User: The target is phosphoribosylglycinamide formyltransferase 1 from Robinsoniella, or possibly one domain of it: MNKMNICYKEIIVVGTTQLAGQCLSFVREMNKDISVYFWDTGEKASDIVQESFRKDNISYTTKSKKEIMDELRNWGTKTLVFSIMNPYLFPAAVVDNSNLNIINLHHALLPRHRGRNGEAWAVYEGDQAAGITWHRVTPGVDDGDIVIQKQTPVTEDMTSIKLLRLQNRLAYEGFTEVLVDLLTDKAEYQKQIIPGDSKINLNKNVPGGGYLDLQWTGEQISRFLRTMDYGVLKTLGTPKVEFEGKTYAWKKYKIERESTRQDSVVMQDDCLHIDKDGYSISLKKIFETEKGSK

The starting design is a 75-residue minibinder: SDAETVEIVEKTLNEERAVNLVRNIIQGLAIGKGLELRMDGNTLYIRDISDPDAKLYIYKLPDEVAEFVRELMAE

Predicted starting complex, target first:
């Protein structure tokens, strides 16, 4: 039995979702004694999730951006910080605190798709592979040294919600593979080489502006529909299409490939049928909604 | 109480709370935490099968969220 030389007084997770909780449960499987805090940036966790934290002796609380950054700026003990599904950037004053080693999870294969919604942009741009990156935080955006990457193919039927779920699995796998090395200061880091044409997607960038463009190719329409598909989570909002002077949304869609139907766009009953470039697409339970206002 | 009782937590969730439940629990199903989930109509049953003292959580979901959860679980 090897004795671990843990170099940190405590672990703080900043962020949200079950992934953060799963990572912390793994910490507790490995070590019962280290102090562990979960600072939830999102909506308060459900009762069953909070019960799990209590059983694992994990200090759970919700915190505002100001609370998090003020406390981390002045943090006085050697602490490993994991940023997981955290919407907030760390200011330079926090990053420069020498007590903190801050490791961020990003849902993309950095340096590709820096910024927000990496899974959506991977589907929208037709990437062949996507994945996750655990990396050190800098004052910049998603540009710090890489601890580990995990990848998965982007299939032709991949949606943003499916890719996000696969990425969360990969993120957990990566976390379990590197946690001991991080805790013992034995982790190996790889410097990112960021191409000059790398882009940073911002909070307000929504693929296609949230509108299906009927002038797109069949493949582009397919990617848009799957990109906007977060199920009931509606992370990028409800997608819309303009047809014959009216704006529509839909409840369900279907994409079929290798169709021999001629190109057409036909509204029939409550369905918009789009045949283009060998794609047969149905926007089902379609309904008129507000046009570009509000 | 009865000779073989499990503490039960039962709630009817509005759409906002149900979506939050999906974000916090269902989205992470593939991670494998030892939670057992079962759907019966619009009712979601959850328990931690690794804990013999675990509570049974019963959530009644709005139609749209229930449909989404059933589709997710069929994958």
């Amino acid at each position: 039995m090897n004795k671990m030389n843990i170099c940190y007084k405590e672990i703080i997770v900043v962020g949200t979702t079950q992934l953060a909780g799963q990572c912390l449960s793994f910490v507790r499987e490995m070590n019962k004694d280290i102090s562990v805090y979960f600072w939830d940036t999102g909506e308060k966790a459900s009762d069953i999730v909070q019960e799990s934290f209590r059983k694992d002796n994990i200090s759970y609380t919700t915190k505002s951006k100001k609370e998090i950054m003020d406390e981390l700026r002045n943090w006085g003990t050697k602490t490993l910080v994991f940023s997981i599904m955290n919407p907030y950037l760390f200011p330079a004053a926090v990053v420069d605190n020498s007590n903190l080693n801050i490791i961020n999870l990003h849902h993309a294969l950095l340096p590709r798709h820096r910024g927000r919604n990496g899974e959506a942009w991977a589907v929208y741009e037709g990437d062949q592979a996507a994945g996750i990156t655990w990396h050190r935080v800098t004052p910049g955006v998603d540009d710090g040294d890489i601890v580990i990457q995990k990848q998965t193919p982007v299939t032709e039927d991949m949606t943003s919600i499916k890719l996000l779920r696969l990425q969360n699995r990969l993120a957990y796998e990566g976390f379990t593979e590197v946690l001991v090395d991080l805790l013992t200061d034995k982790a190996e880091y790889q410097k990112q080489i960021i191409p000059g044409d790398s882009k940073i997607n911002l909070n307000k960038n929504v693929p296609g502006g949230g509108y299906l463009d009927l002038q797109w190719t069949g493949e582009q329409i397919s990617r848009f529909l799957r990109t906007m598909d977060y199920g009931v989570l509606k992370t990028l909002g409800t997608p819309k299409v303009e047809f014959e002077g009216k704006t529509y949304a839909w409840k369900k869609y279907k994409i079929e490939r290798e169709s021999t139907r001629q190109d057409s766009v036909v509204m029939q009953d409550d369905c918009l049928h789009i045949d283009k470039d060998g794609y047969s697409i149905s926007l089902k339970k379609i309904f008129e909604t507000e046009k570009g206002s509000k | 109480s009865d000779a073989e009782t499990v503490e039960i937590v039962e709630k009817t969730l509005n759409e906002e709370r149900a979506v939050n439940l999906v974000r916090n629990i269902i989205q992470g199903l593939a991670i494998g935490k030892g939670l057992e989930l079962r759907m019966d109509g619009n009712t979601l049953y959850i328990r931690d099968i690794s804990d013999p003292d675990a509570k049974l959580y019963i959530y009644k979901l709005p139609d749209e969220v229930a449909e989404f959860v059933r589709e997710l679980m069929a994958e």

Where do they meet?

Reply: Every structure here is computed, and every statement about binding is inferred from those models rather than measured. On the binder's first helix, Val19, Arg23 and Gln27 gather around target Leu233. On its second, Phe68 lies against target Gly231 and Val232, while glutamates pair with target Lys252 and Arg165. From the binder's sheet, Ile46 and Tyr57 cover target Ile48, and Lys11 forms a salt bridge with target Asp47.

User: What do the binder mutations Leu35→Gln and Phe68→Ile do?

Reply: Predicted affinity decreases sharply. Binder Leu35, on the second strand, only grazes target Gln18 and Ile48, whereas Phe68 rests against the target's Gly231–Val232 loop. The mutant cannot be placed reliably. Losing the ring or making a strand residue polar could each be responsible. The starting design remains the current lead.

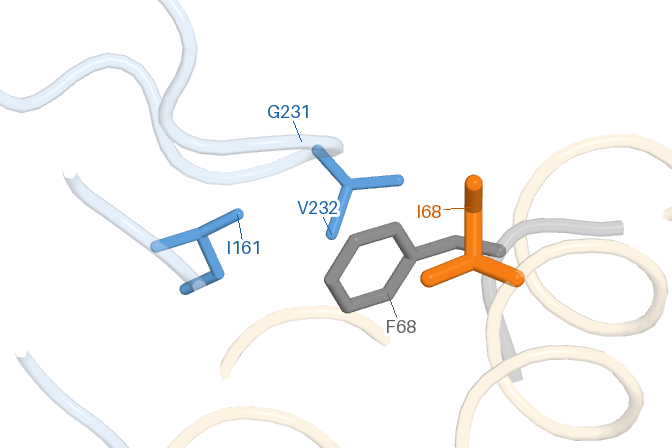
Binder Phe68→Ile beside target Ile161, Gly231 and Val232, with the old side chain gray, the new one orange and the target's residues blue. The close-ups each come from a single predicted structure, whose polar contacts are dashed; a bond that most other predictions lack is treated as absent in the text.

User: What about Gly28→Ala with Ile31→Val?

Reply: Predicted affinity is essentially unchanged, so neither is kept. On the binder's first helix, Val31 sits more closely against target Gln22 and Tyr172 than isoleucine does, while Ala28 only skims target Gln18 and Gln22. Nearby packing grows, but binder Asp51 loses its salt bridge to target Lys55, perhaps offsetting that gain.

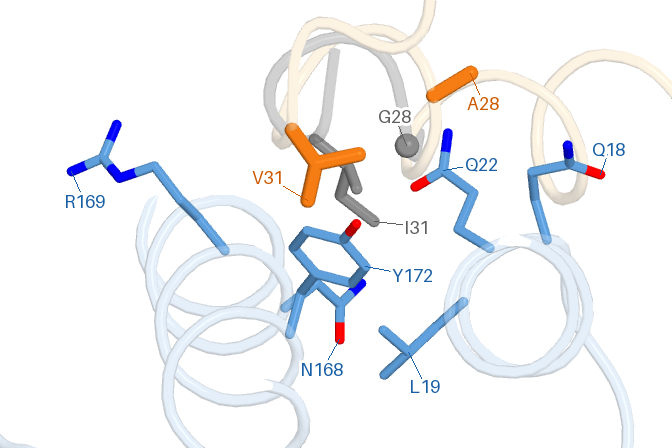
Binder Gly28→Ala and Ile31→Val near target Gln18, Gln22 and Tyr172.

User: And Ala30→Gln with Lys33→His?

Reply: This mutant is predicted to bind about as tightly as the current lead, which stays. Binder Gln30 gives up alanine's faint contact with target Arg169, while His33, in a loop, settles against target Gln22. Binder Asp48 also gains a salt bridge to target Lys55, without evident net benefit.

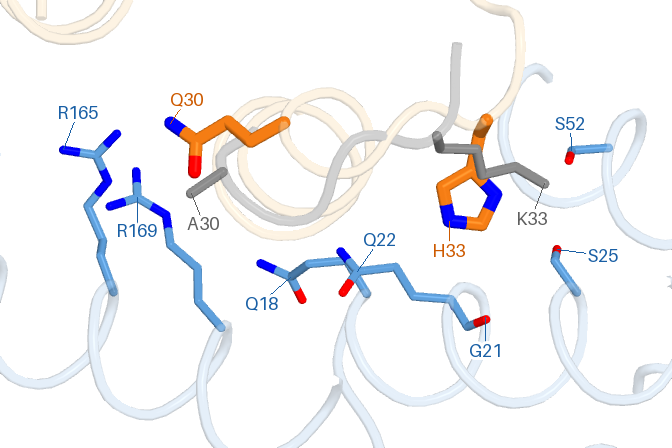
Binder Ala30→Gln and Lys33→His near target Gln22, Arg165 and Arg169.

User: What happens with Val65→Pro and Glu67→Lys?

Reply: The mutant is predicted to bind far more weakly. In the current lead's second helix, Val65 brushes target Val232 and Glu67 pairs with target Lys252. No dependable complex emerges, but proline may disrupt the helix, and lysine would turn an attraction into repulsion.

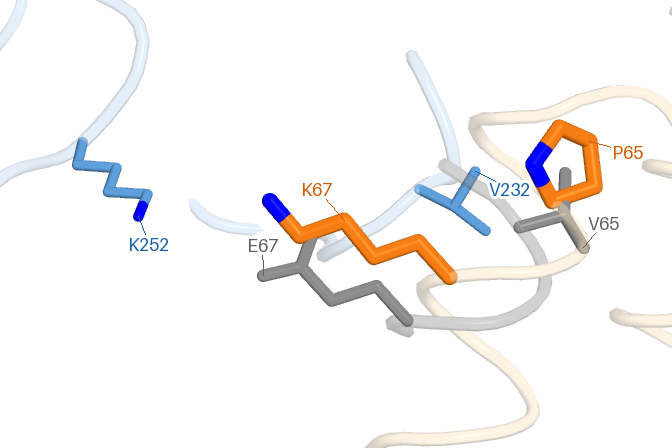
Binder Val65→Pro and Glu67→Lys beside target Val232 and Lys252.

User: How about Glu16→Ala, Leu21→Glu and Val65→Asp?

Reply: Predicted affinity drops steeply, leaving the binding mode uncertain. Removing binder Glu16 should relieve repulsion from target Glu43. However, binder Leu21 and Val65, which lightly touch target Ser46 and Val232 respectively, both become charged, which may be costly if they are partly buried.

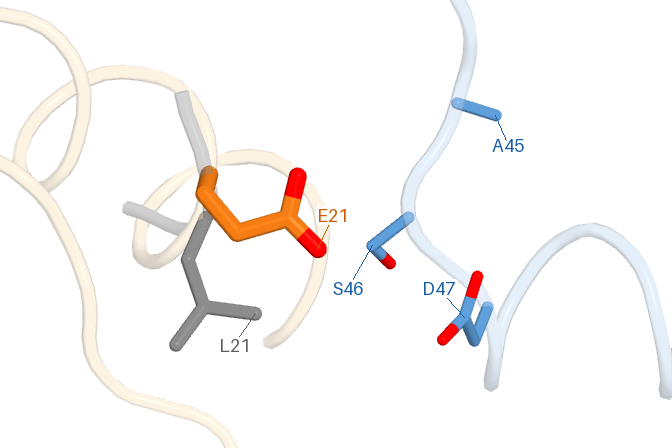
Binder Leu21→Glu, overlaid on the current lead's pose, near target Ala45, Ser46 and Asp47.

User: What do Asn20→Ala, Arg23→Asp and Lys33→Arg give?

Reply: Predicted affinity decreases. Binder Asn20 and Lys33 make only glancing contacts, near target Lys44 and Gln22 respectively, but Arg23 lies against target Leu233. A short aspartate probably cannot replace that packing, though without a trustworthy pose the cause stays open.

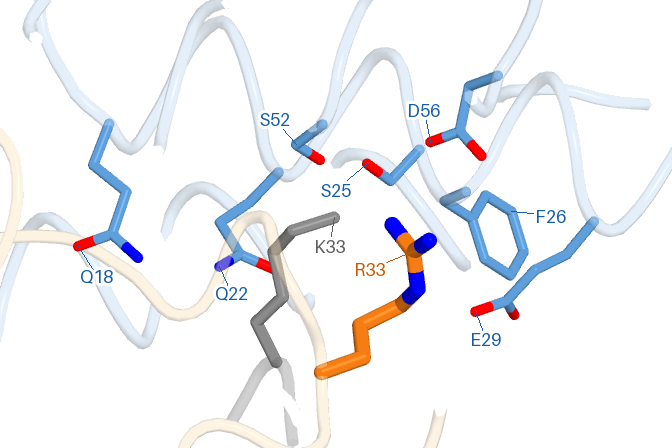
Binder Lys33→Arg, overlaid on the current lead's pose, near target Gln22, Ser25 and Asp56.

User: And Ile25→Val with Ile31→Met?

Reply: Predicted binding hardly moves, and neither is adopted. The smaller binder Val25 loosens the contact with target Val49. Binder Met31 trades marginal contacts with target Gln22 and Tyr172 for equally marginal ones with Arg165 and Arg169.

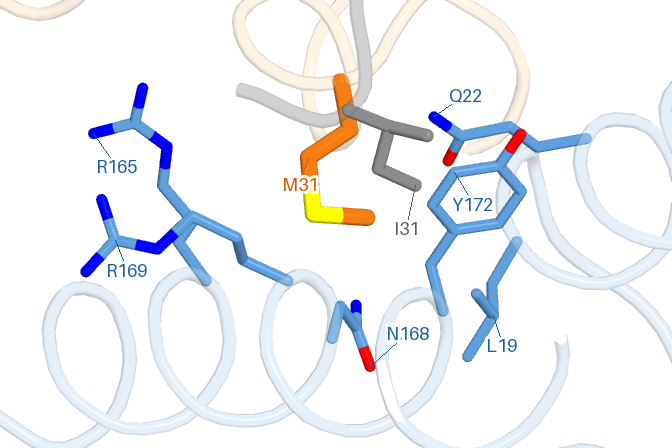
Binder Ile31→Met among target Gln22, Arg165, Arg169 and Tyr172.

User: What about Ala30→Gly and Val65→Tyr?

Reply: Expected affinity stays about level, so the current lead stands. Binder Gly30 no longer reaches target Arg169. The bulkier Tyr65 presses against target Val232, but binder Val19 and Arg23 lose their packing on that same loop, suggesting an exchange of contacts.

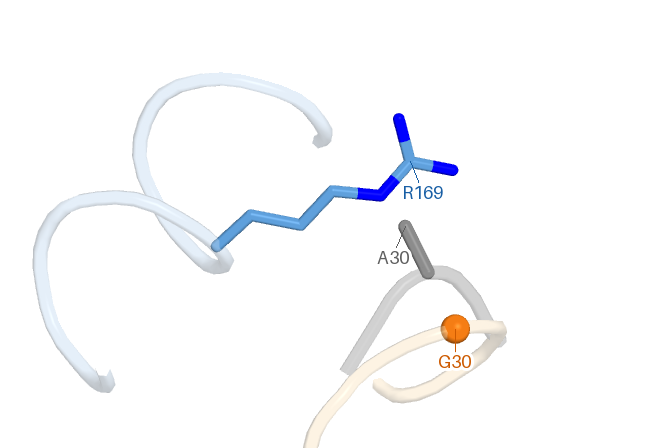
Binder Ala30→Gly beside target Arg169.

User: How do Lys11→Phe, Gln27→Arg and Lys33→Arg fare?

Reply: Much weaker binding is predicted, with no convincing placement. Phenylalanine cannot keep binder Lys11's salt bridge to target Asp47, and arginine may fit poorly where binder Gln27 meets target Ile161, Leu164 and Leu233. Neither effect can be separated from the peripheral change at binder position 33.

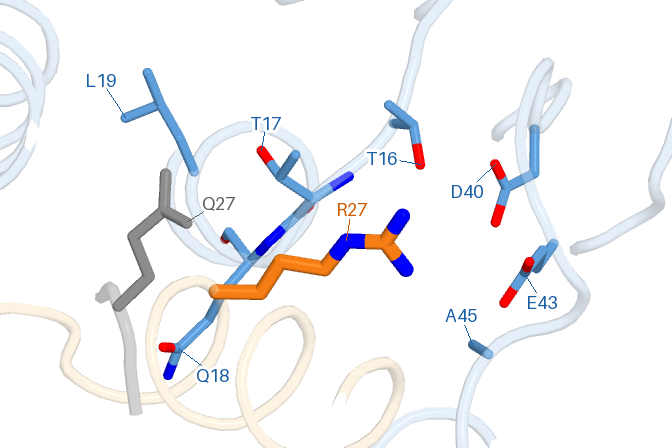
Binder Gln27→Arg, overlaid on the current lead's pose, near target Thr17, Gln18 and Leu19.

User: And Asn20→Gln, Ile25→Val and Glu71→Asp?

Reply: There is no appreciable change in predicted affinity, and none carries forward. Binder Gln20 still only skirts target Glu43 and Lys44, and Val25 again eases off target Val49. The shorter binder Asp71 loses the salt bridge to target Lys252, suggesting that this pairing is dispensable.

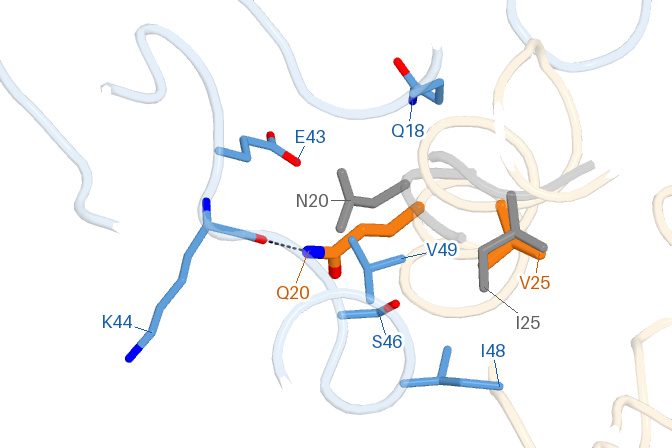
Binder Asn20→Gln and Ile25→Val near target Glu43, Lys44 and Val49.

User: What follows from Tyr57→His and Phe68→Leu?

Reply: Predicted affinity decreases greatly. In the current lead, Tyr57 covers target Asp47 and Ile48, and Phe68 covers target Gly231 and Val232. Smaller side chains may leave both patches poorly filled, although the mutant's own contacts are unresolved.

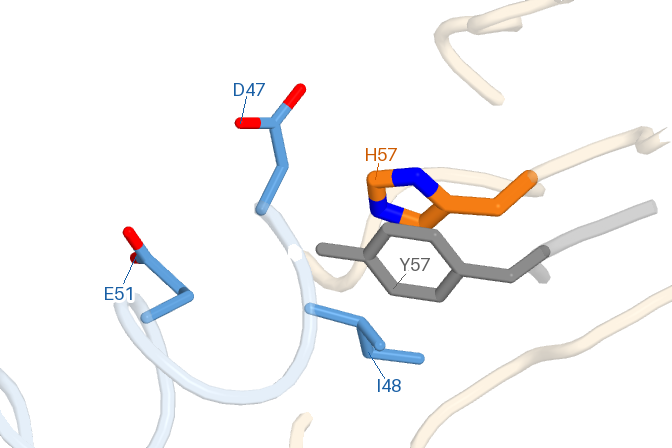
Binder Tyr57→His beside target Asp47, Ile48 and Glu51.

User: What about Arg23→Glu with Tyr57→Arg?

Reply: This pair is predicted to bind much more weakly, and it yields no reliable pose. Arginine might seem suited to target Asp47, but it removes the binder's ring from target Ile48, while glutamate may sacrifice binder Arg23's contact with target Leu233. Packing may matter more here than matching charges.

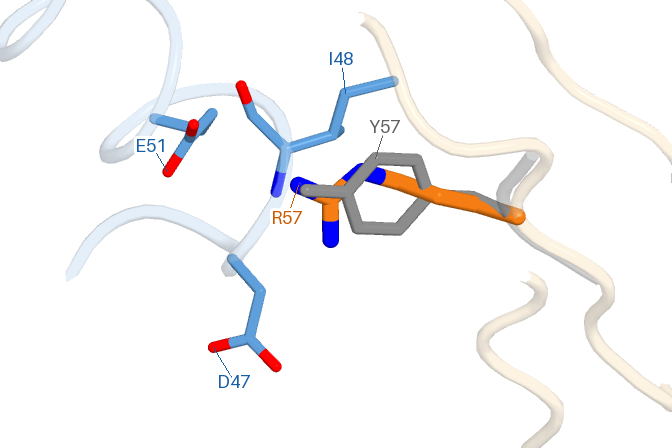
Binder Tyr57→Arg, overlaid on the current lead's pose, near target Asp47, Ile48 and Glu51.

User: And Gln27→Glu, Gly28→Ala and Ala30→Asp?

Reply: This mutant is predicted to bind far more tightly and becomes the current lead. The pose shifts, and binder residue 27 leaves target Ile161, Leu164 and Leu233 to hydrogen-bond with Thr17 and the backbone of Gln18 and Leu19. These lie at the start of a target helix, where exposed amide groups typically welcome a carboxylate.

Binder Ala28 nestles against target Gln18, and Asp30 replaces a faint contact to target Arg169 with a salt bridge to Arg165, which binder Leu72 releases. Binder Arg17 also pairs with target Glu43. Since Ala28 appears earlier in a neutral mutant, the acids seem the likelier cause, but no mutation is isolated.

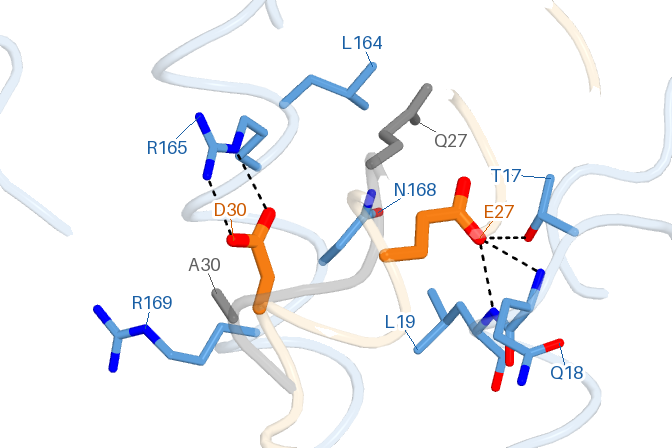
Binder Gln27→Glu and Ala30→Asp near target Thr17, Gln18, Leu19 and Arg165.

User: What do Ile26→Leu and Ile31→Val do on that background?

Reply: Predicted affinity increases, and both join the current lead. Binder Leu26 leans on target Arg165 as isoleucine does, while Val31 keeps target Gln22 and Tyr172 but leaves Leu19. Binder Asp30 gains a hydrogen bond to target Asn168, and binder Tyr59 one to target Ile48's backbone, although binder Glu75 loses its bridge to Arg165. The benefit may come from subtle reseating.

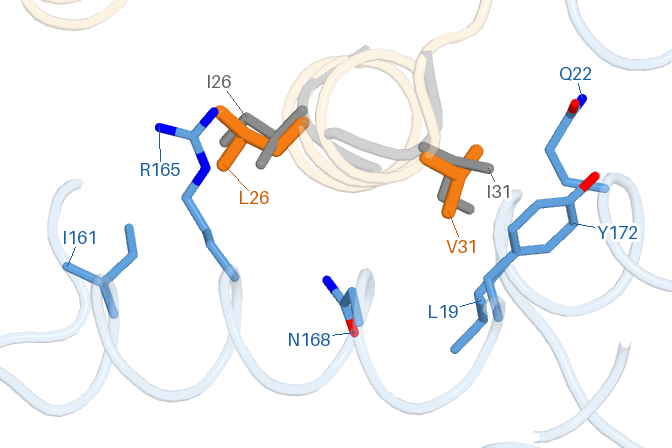
Binder Ile26→Leu and Ile31→Val near target Gln22, Arg165 and Tyr172.

User: How about Gly34→Glu and Ile46→Glu?

Reply: Tighter binding is predicted, so both are kept. Binder loop position 34 has no lasting target contact either way, and Glu46, on the third strand, touches target Ile48 as isoleucine does. These contacts do not explain the gain. Elsewhere, binder Asn20 and Asn24 gain hydrogen bonds to the backbone of target Lys44 and Ser46 respectively, and binder Glu16 no longer crowds target Glu43, though some packing against target Val49 and Thr17 is lost.

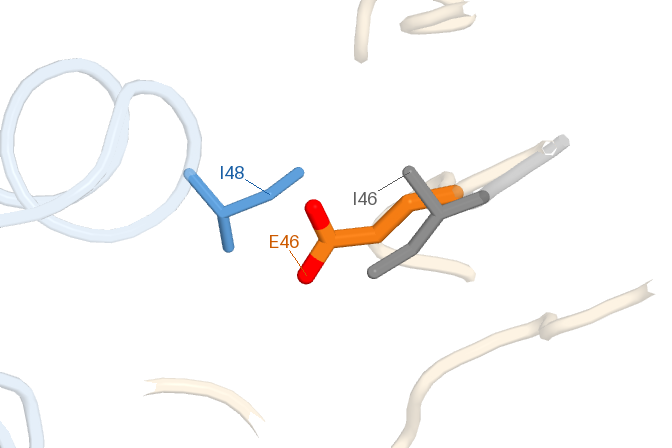
Binder Ile46→Glu beside target Ile48.

User: Which design comes out best overall?

Reply: The current lead, carrying Ile26→Leu, Gln27→Glu, Gly28→Ala, Ala30→Asp, Ile31→Val, Gly34→Glu and Ile46→Glu, has a confidently modelled interface and is predicted to bind far more tightly than the start. Its sequence is: SDAETVEIVEKTLNEERAVNLVRNILEALDVGKELELRMDGNTLYERDISDPDAKLYIYKLPDEVAEFVRELMAE

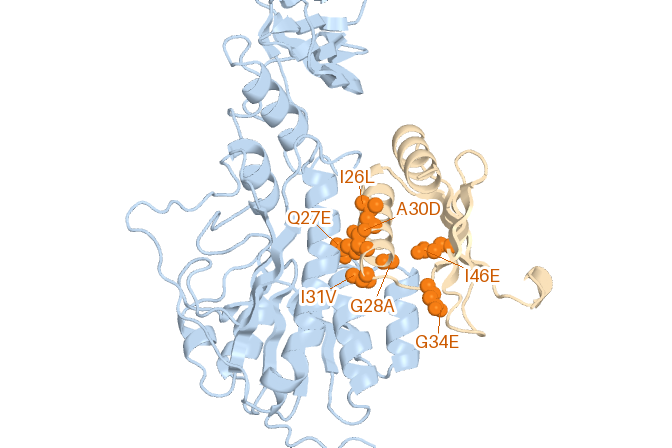
The final complex, with the target pale blue, the binder pale orange and side chains that differ from the start as orange spheres.

User: What does this target want from a binder?

Reply: The predictions favor a first helix with well-placed acids: binder Glu27 at target Thr17 through Leu19, and Asp30 at target Arg165 and Asn168. Around them, they favor a small Ala28 against target Gln18, aliphatic Leu26 against target Arg165, Val31 against target Gln22 and Tyr172, and asparagines at binder positions 20 and 24 to bond with the target's backbone.

On the flanks, they favor keeping the binder's aromatics, Tyr57 over target Ile48 and Phe68 over target Gly231 and Val232, along with the long Arg23 beside target Leu233 and positive Lys11 beside target Asp47. They disfavor mutants that replace those rings, put acids at binder positions 21 or 23, positive charges at 27 or 67, or proline or aspartate at 65. Because all these mutations come in combinations, each individual preference remains an inference.